# Nanobody recognition of a RelE/ParE family toxin

The target was a type II toxin-antitoxin system RelE/ParE family toxin from Cyanobacteriota: MPHRSRRWRKRFDCGHRGFGKYCHCCAVREMRRQAKAVQRKASREERSQQKRFNGFDLSMLPKAMIKKAKSILGKLTQGVHPGALGGKQFQFDRNLMRIPIGYRHRLLCRRKDDGIEPVELMTHEDYNSISHNTRR

The starting binder was a 117-residue nanobody: QVQLVESGGGLVQSGDSLRLSCTASGRTAVIGDMGWYRQAPGKRRELVADINRGGNTDYADSVKGRFTISRDNTKDTVYLQMNSLKPEDTAVYYCNAERLIGKRDYWGKGTQVTVSS

Predicted structure:
């Protein structure tokens, strides 16, 4: 074990002086840098979590529409019928429904024996592609 | 992620029937078109049959009247009923599925079908 005497302070490669195997001044600076990096990462994760609900990533939605999407998802979980939310069935598959979220987005849902399963968010462009993919 | 699992392949005699099935699993996508492709040794992969989510089908000329494609949208499963099998139907059969939204598609690992004379 190294002695804890008052002996001569070493000069480390960084130029600081101290005792032991490594420079405590540089170690403290590095710990502070790492702590700040961890805090910045945690803050980014918290903001990202505010755009999520029930496992859905809502980050593609405008900020104003995120509240509406959470309300719709919550009501679906409580058993509210999609028709009361403005939902409509697709002609090509009565087990698929879409629920509007504002003017530019829709929630794609699937009917199951145990209720309505929300599957994914889609844009107006995504919705138009469905029509082209199902004509054959 | 979507994974496709095929089953139903095997060795049969000419004139026999087989039923292939393929299930798409994945909770983040709705599957649109599904289909079957086949590849015999030394040949290019070819479409055998496909079916869209609305039930519209298309068949290769070589299998029309003998093969029937169908699907169960509640299970995301596609079936290929192969009747009156011939030695020229011998191939590895691949399941294909396309997302309803976007252009991404997925392929199974394939199942061997061998028809002896």

The target site combined nonpolar residues (F92, L96, L108, V119, M122, I130), charged residues (D93, R110, E120, D126) and a polar C-terminal tail, N133 to R136. Numbering is sequential along each chain and follows no antibody scheme.

All structures and binding effects described here were computed, not measured. Each round mutated the incumbent, the best design so far, and only mutations that produced a new incumbent were carried forward.

## 1. R99K

R99K, in CDR3, was predicted to be neutral. Lysine preserved the salt bridge to target E120, suggesting that either cation could serve. Binder D33 and D50 lost their salt bridges to target R136 without apparent cost.

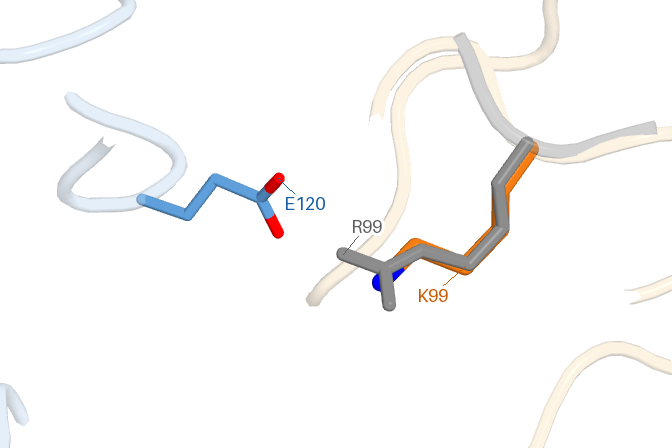
R99K beside target E120, with the old side chain gray, the new one orange and target residues blue. Throughout, dashed lines are the polar contacts of just the one model drawn; the description keeps to bonds found in a majority of the models.

## 2. A29Q

The CDR1 mutation A29Q was predicted to weaken binding. Alanine's backbone had hydrogen-bonded to target R110. The variant could not be placed reliably, so its contacts offered no explanation.

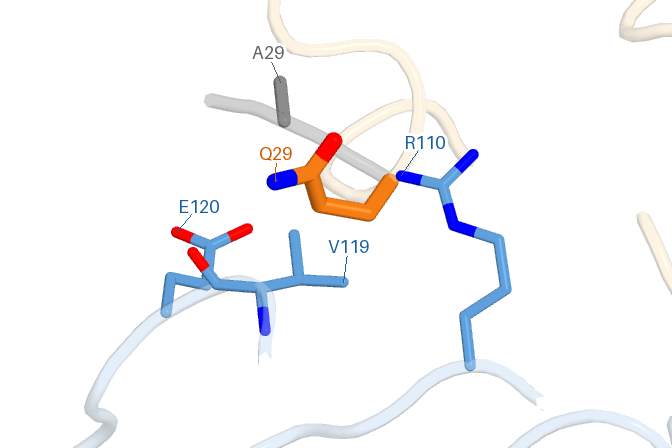
A29Q overlaid on the incumbent's pose, near target R110, V119 and E120.

## 3. D33N and I101V

Together, D33N in CDR1 and I101V in CDR3 were predicted to be beneficial, giving a new incumbent. Position 33 exchanged a salt bridge to target R136 for a glancing contact with N133. The smaller valine still lay against target E120, M122, D126 and I130, and binder G102 gained a backbone hydrogen bond to target S129. A better-seated CDR3 may have outweighed the losses, which included binder D50's salt bridge, but neither mutation was tested alone.

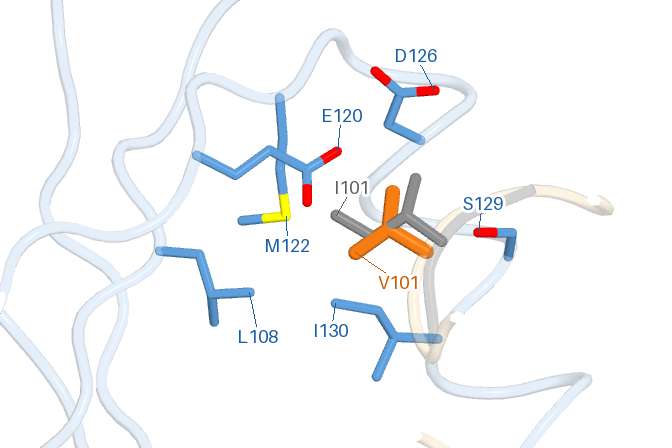
I101V among target E120, M122, D126, S129 and I130.

## 4. R53G

With R53G in CDR2, the nanobody was expected to be a weaker binder. Arginine had paired with target D93 and rested against L96, whereas glycine only grazed F92 and D93. Those interactions apparently mattered more than any repulsion from nearby target R110.

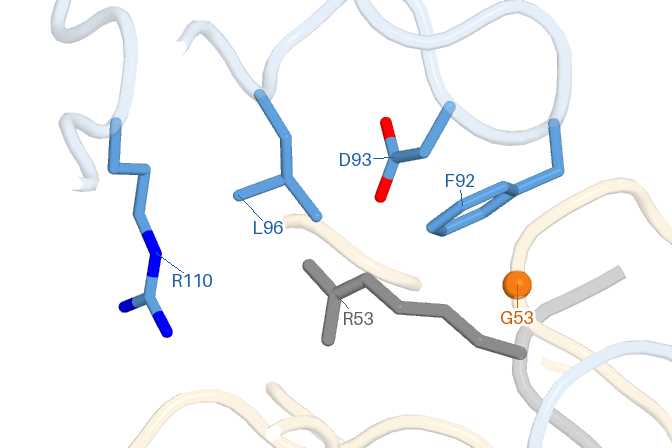
R53G with target F92, D93, L96 and R110.

## 5. T57D and R99N

Combining T57D in CDR2 with R99N was predicted to leave binding about the same. Position 57 lost a marginal contact with target R136, while N99 replaced the salt bridge to target E120 with a hydrogen bond. The pose shifted, and new contacts between binder N52 and the tail may have compensated.

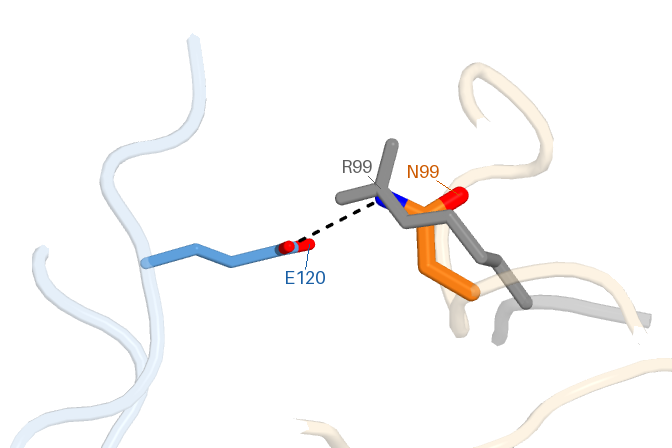
R99N beside target E120.

## 6. E98L and D105Q

The CDR3 pair E98L and D105Q was predicted to strengthen binding, and both entered the incumbent. Neither acidic residue had engaged the target consistently, nor did Q105, but L98 settled against target N133. Binder N33 now met target T134, formed a backbone-to-backbone hydrogen bond with N133 and bonded to the backbone of R135. This closer fit to the tail plausibly explained the gain, although the mutations' contributions were not separated.

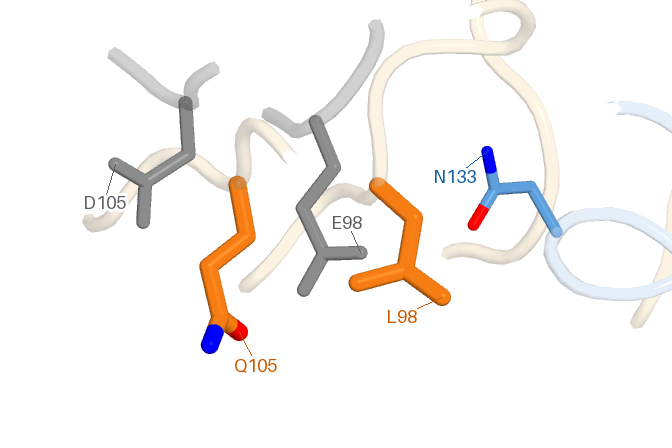
E98L and D105Q with target N133.

## 7. V101I and G102L

V101I with G102L, both in CDR3, was predicted to be strongly deleterious. Isoleucine kept valine's partners, but L102 lost glycine's backbone hydrogen bonds to target S129 and N133 and merely brushed D126. Binder N33 also lost its hold on the tail. Glycine may have permitted a close approach that the bulkier loop could not make.

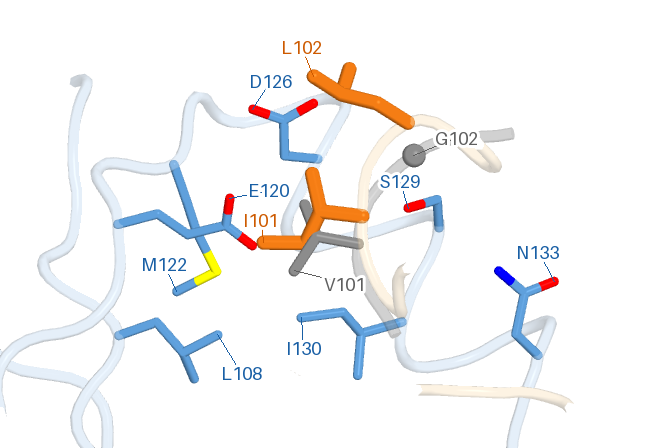
V101I and G102L near target M122, D126, S129, I130 and N133.

## 8. N56D and R99M

A weaker binder was expected from N56D in CDR2 combined with R99M. D56 made fuller contact with target R136 than asparagine had. M99 kept the backbone hydrogen bond to target N133 but offered E120 no polar partner, the likelier source of the penalty.

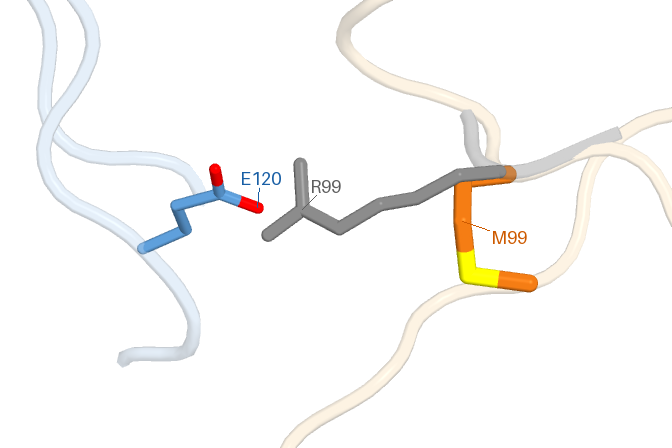
R99M beside target E120.

## 9. G32N and L98T

G32N in CDR1 and L98T in CDR3 were jointly predicted to weaken binding. N32 hydrogen-bonded to the backbone of target N133, which glycine had only skimmed. However, T98 lost leucine's contact with that residue, and binder N33 lost its bonds to the tail, apparently a poor exchange.

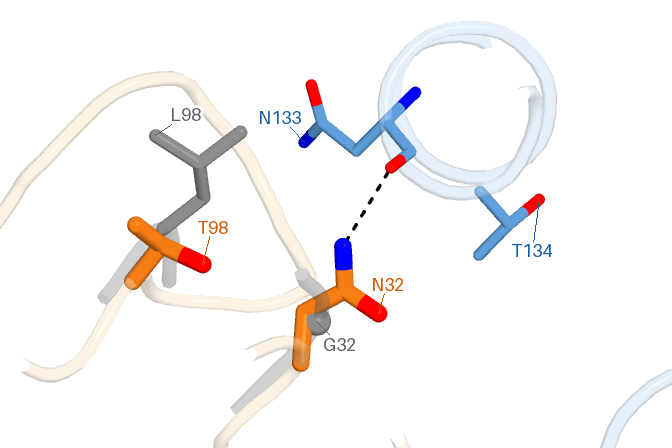
G32N and L98T with target N133 and T134.

## 10. G32T and V101H

The variant carrying G32T and V101H was expected to be a much weaker binder. G32 had lain close to the tail, and V101 against target M122 and I130. Larger, more polar residues might have crowded either spot, but no dependable pose emerged to support this.

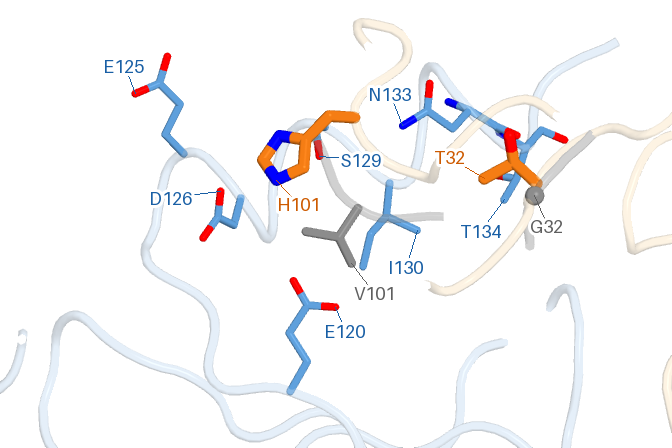
G32T and V101H overlaid on the incumbent's pose, near target E120, D126, I130, N133 and T134.

## 11. V30I

V30I, in CDR1, was predicted to be deleterious. Isoleucine retained target L96 and V119, reached L108 and gained a backbone hydrogen bond to E120. Meanwhile, binder V101 lost contact with E120, and binder D50's intermittent salt bridge to target R136 disappeared. The extra bulk may have disturbed the fit elsewhere.

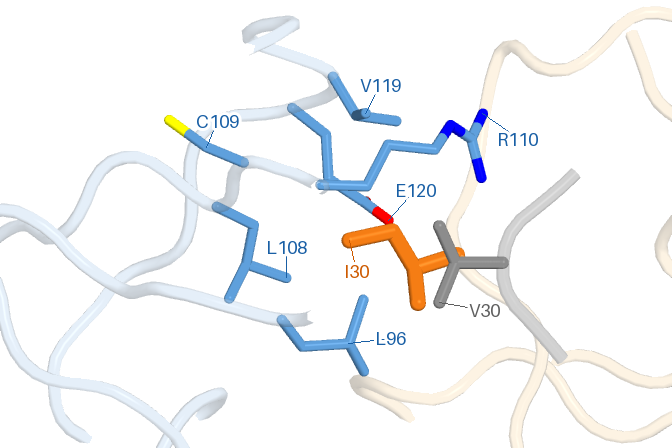
V30I among target L96, L108, V119 and E120.

## 12. R99K and V101I

Pairing R99K with V101I was predicted to weaken binding greatly. Both positions kept their partners, and isoleucine added target L108, so the contacts did not explain the decline. The neutrality of R99K in round 1 cast suspicion on isoleucine's size, though that test used a different background.

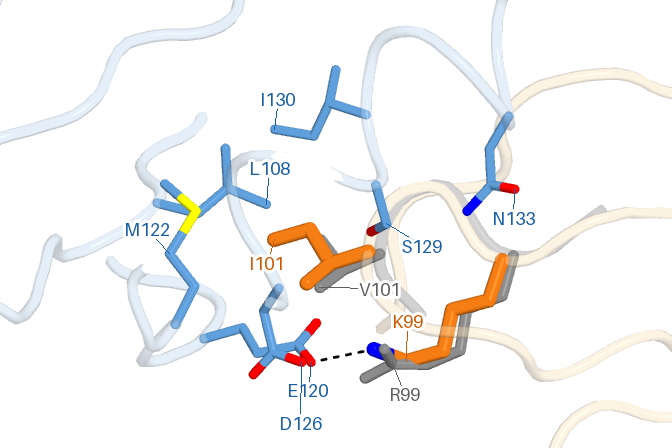
R99K and V101I with target L108, E120, M122, I130 and N133.

## 13. G32N

On its own, G32N was predicted to be deleterious. As in round 9, asparagine bonded to the backbone of target N133 while binder N33 lost its interactions with target N133, T134 and R135. The disruption therefore did not require L98T, and glycine's flexibility probably helped position its neighbor.

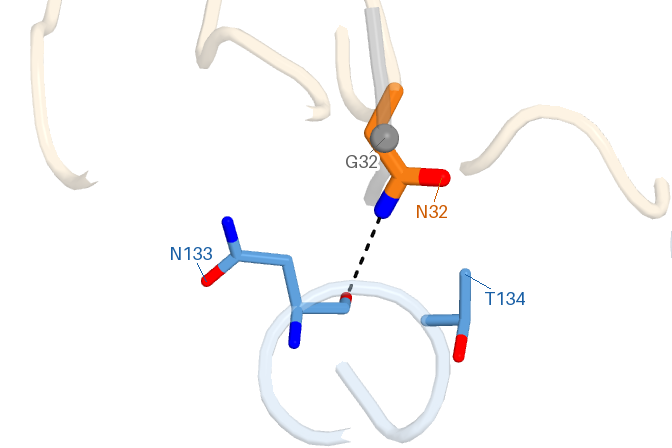
G32N beside target N133 and T134.

## 14. N52Y and R99Y

N52Y in CDR2 together with R99Y was predicted to weaken binding sharply. Y52 contacted target N133 and R136 but lacked asparagine's hydrogen bond to the T134 backbone. Y99 forfeited the salt bridge to target E120 and the backbone bond to N133, and binder N33 lost its tail bonds. Either ring could have been responsible.

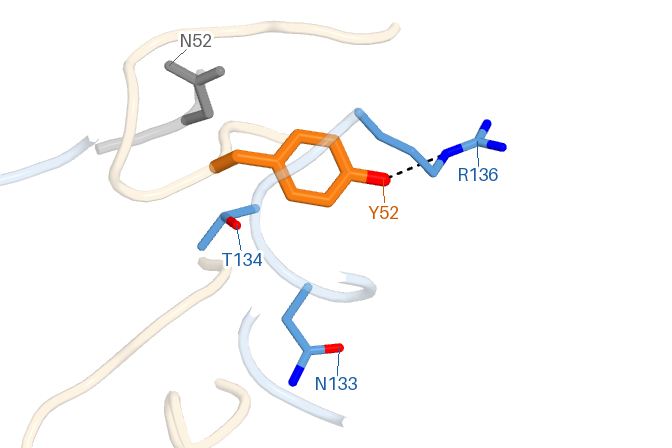
N52Y with target N133, T134 and R136.

## 15. N52T

N52T was predicted to be beneficial and joined the incumbent. Asparagine had bonded to the backbone of target T134 and touched R136, whereas threonine nestled against T134, R135 and R136. Its compact, branched shape apparently suited the tail well enough to offset losing that hydrogen bond and binder D50's salt bridge.

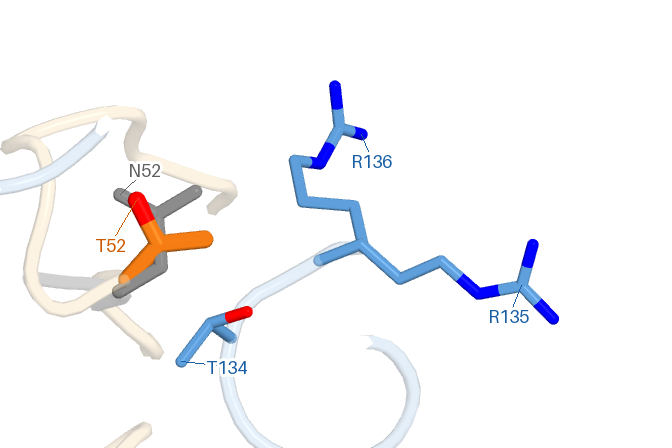
N52T beside target T134, R135 and R136.

## 16. R99S and L100E

A far weaker binder was expected from the CDR3 mutations R99S and L100E. S99 held target E120 by a hydrogen bond instead of a salt bridge. L100 had lain against target F92, L108 and I130; glutamate left F92 and I130 and paired with R110 and R136 in a shifted pose. The new salt bridges seemingly could not repay the lost nonpolar contact and binder N33's loosened grip.

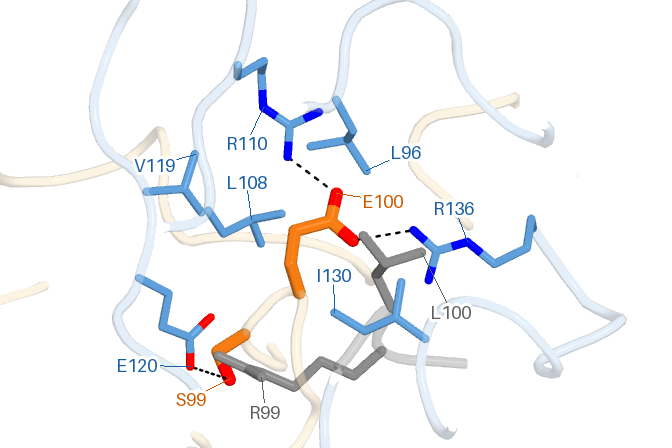
R99S and L100E among target L108, R110, E120, I130 and R136.

## 17. R53N

R53N was predicted to weaken binding. Asparagine kept contact with target F92 but lost L96 and the salt bridge to D93, while binder T52 parted from target T134 and R135. As in round 4, arginine's reach and charge appeared to matter.

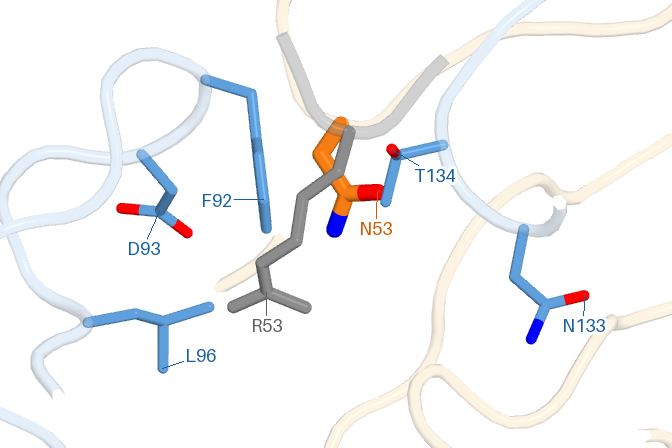
R53N with target F92, D93, L96 and T134.

## What the target wants from a binder

The best design came from round 15, carried D33N, N52T, E98L, I101V and D105Q, and was expected to be a much stronger binder than the starting nanobody: QVQLVESGGGLVQSGDSLRLSCTASGRTAVIGNMGWYRQAPGKRRELVADITRGGNTDYADSVKGRFTISRDNTKDTVYLQMNSLKPEDTAVYYCNALRLVGKRQYWGKGTQVTVSS

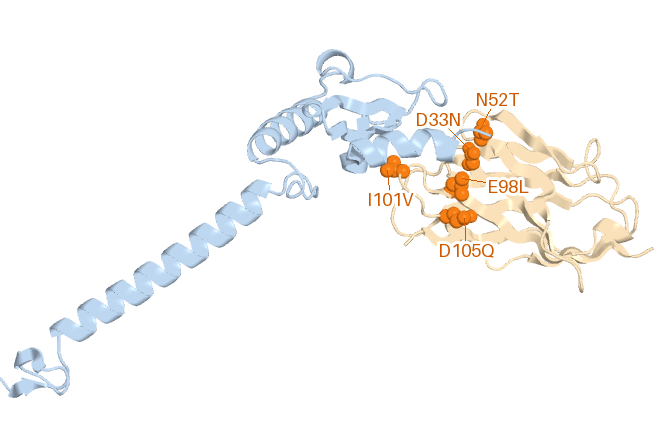
The final complex, with the target pale blue, the binder pale orange and side chains that differ from the start as orange spheres.

In this confidently modelled interface, the predictions favored modestly sized aliphatic residues over the nonpolar surface. Binder V30 covered target L96, L108 and V119; binder L100 met target F92, L108 and I130; and binder V101 met target M122 and I130. Complementary charges accompanied them, with binder R53, R99 and D58 pairing with target D93, E120 and R136, respectively. Position 99 tolerated some other polar partners for E120 in early backgrounds.

Along the target's tail, the predictions favored hydrogen bonding from binder N33, close contact from T52 and L98, and glycine at positions 32 and 102. They disfavored shortening R53 or enlarging V30 or G32. On the less direct evidence of paired mutations, they also disfavored bulk at 101 and 102, charge at 100, a nonpolar residue at 99, and tyrosines at 52 and 99. Every variant that broke N33's hold on the tail was predicted to bind more weakly, whatever contacts it gained.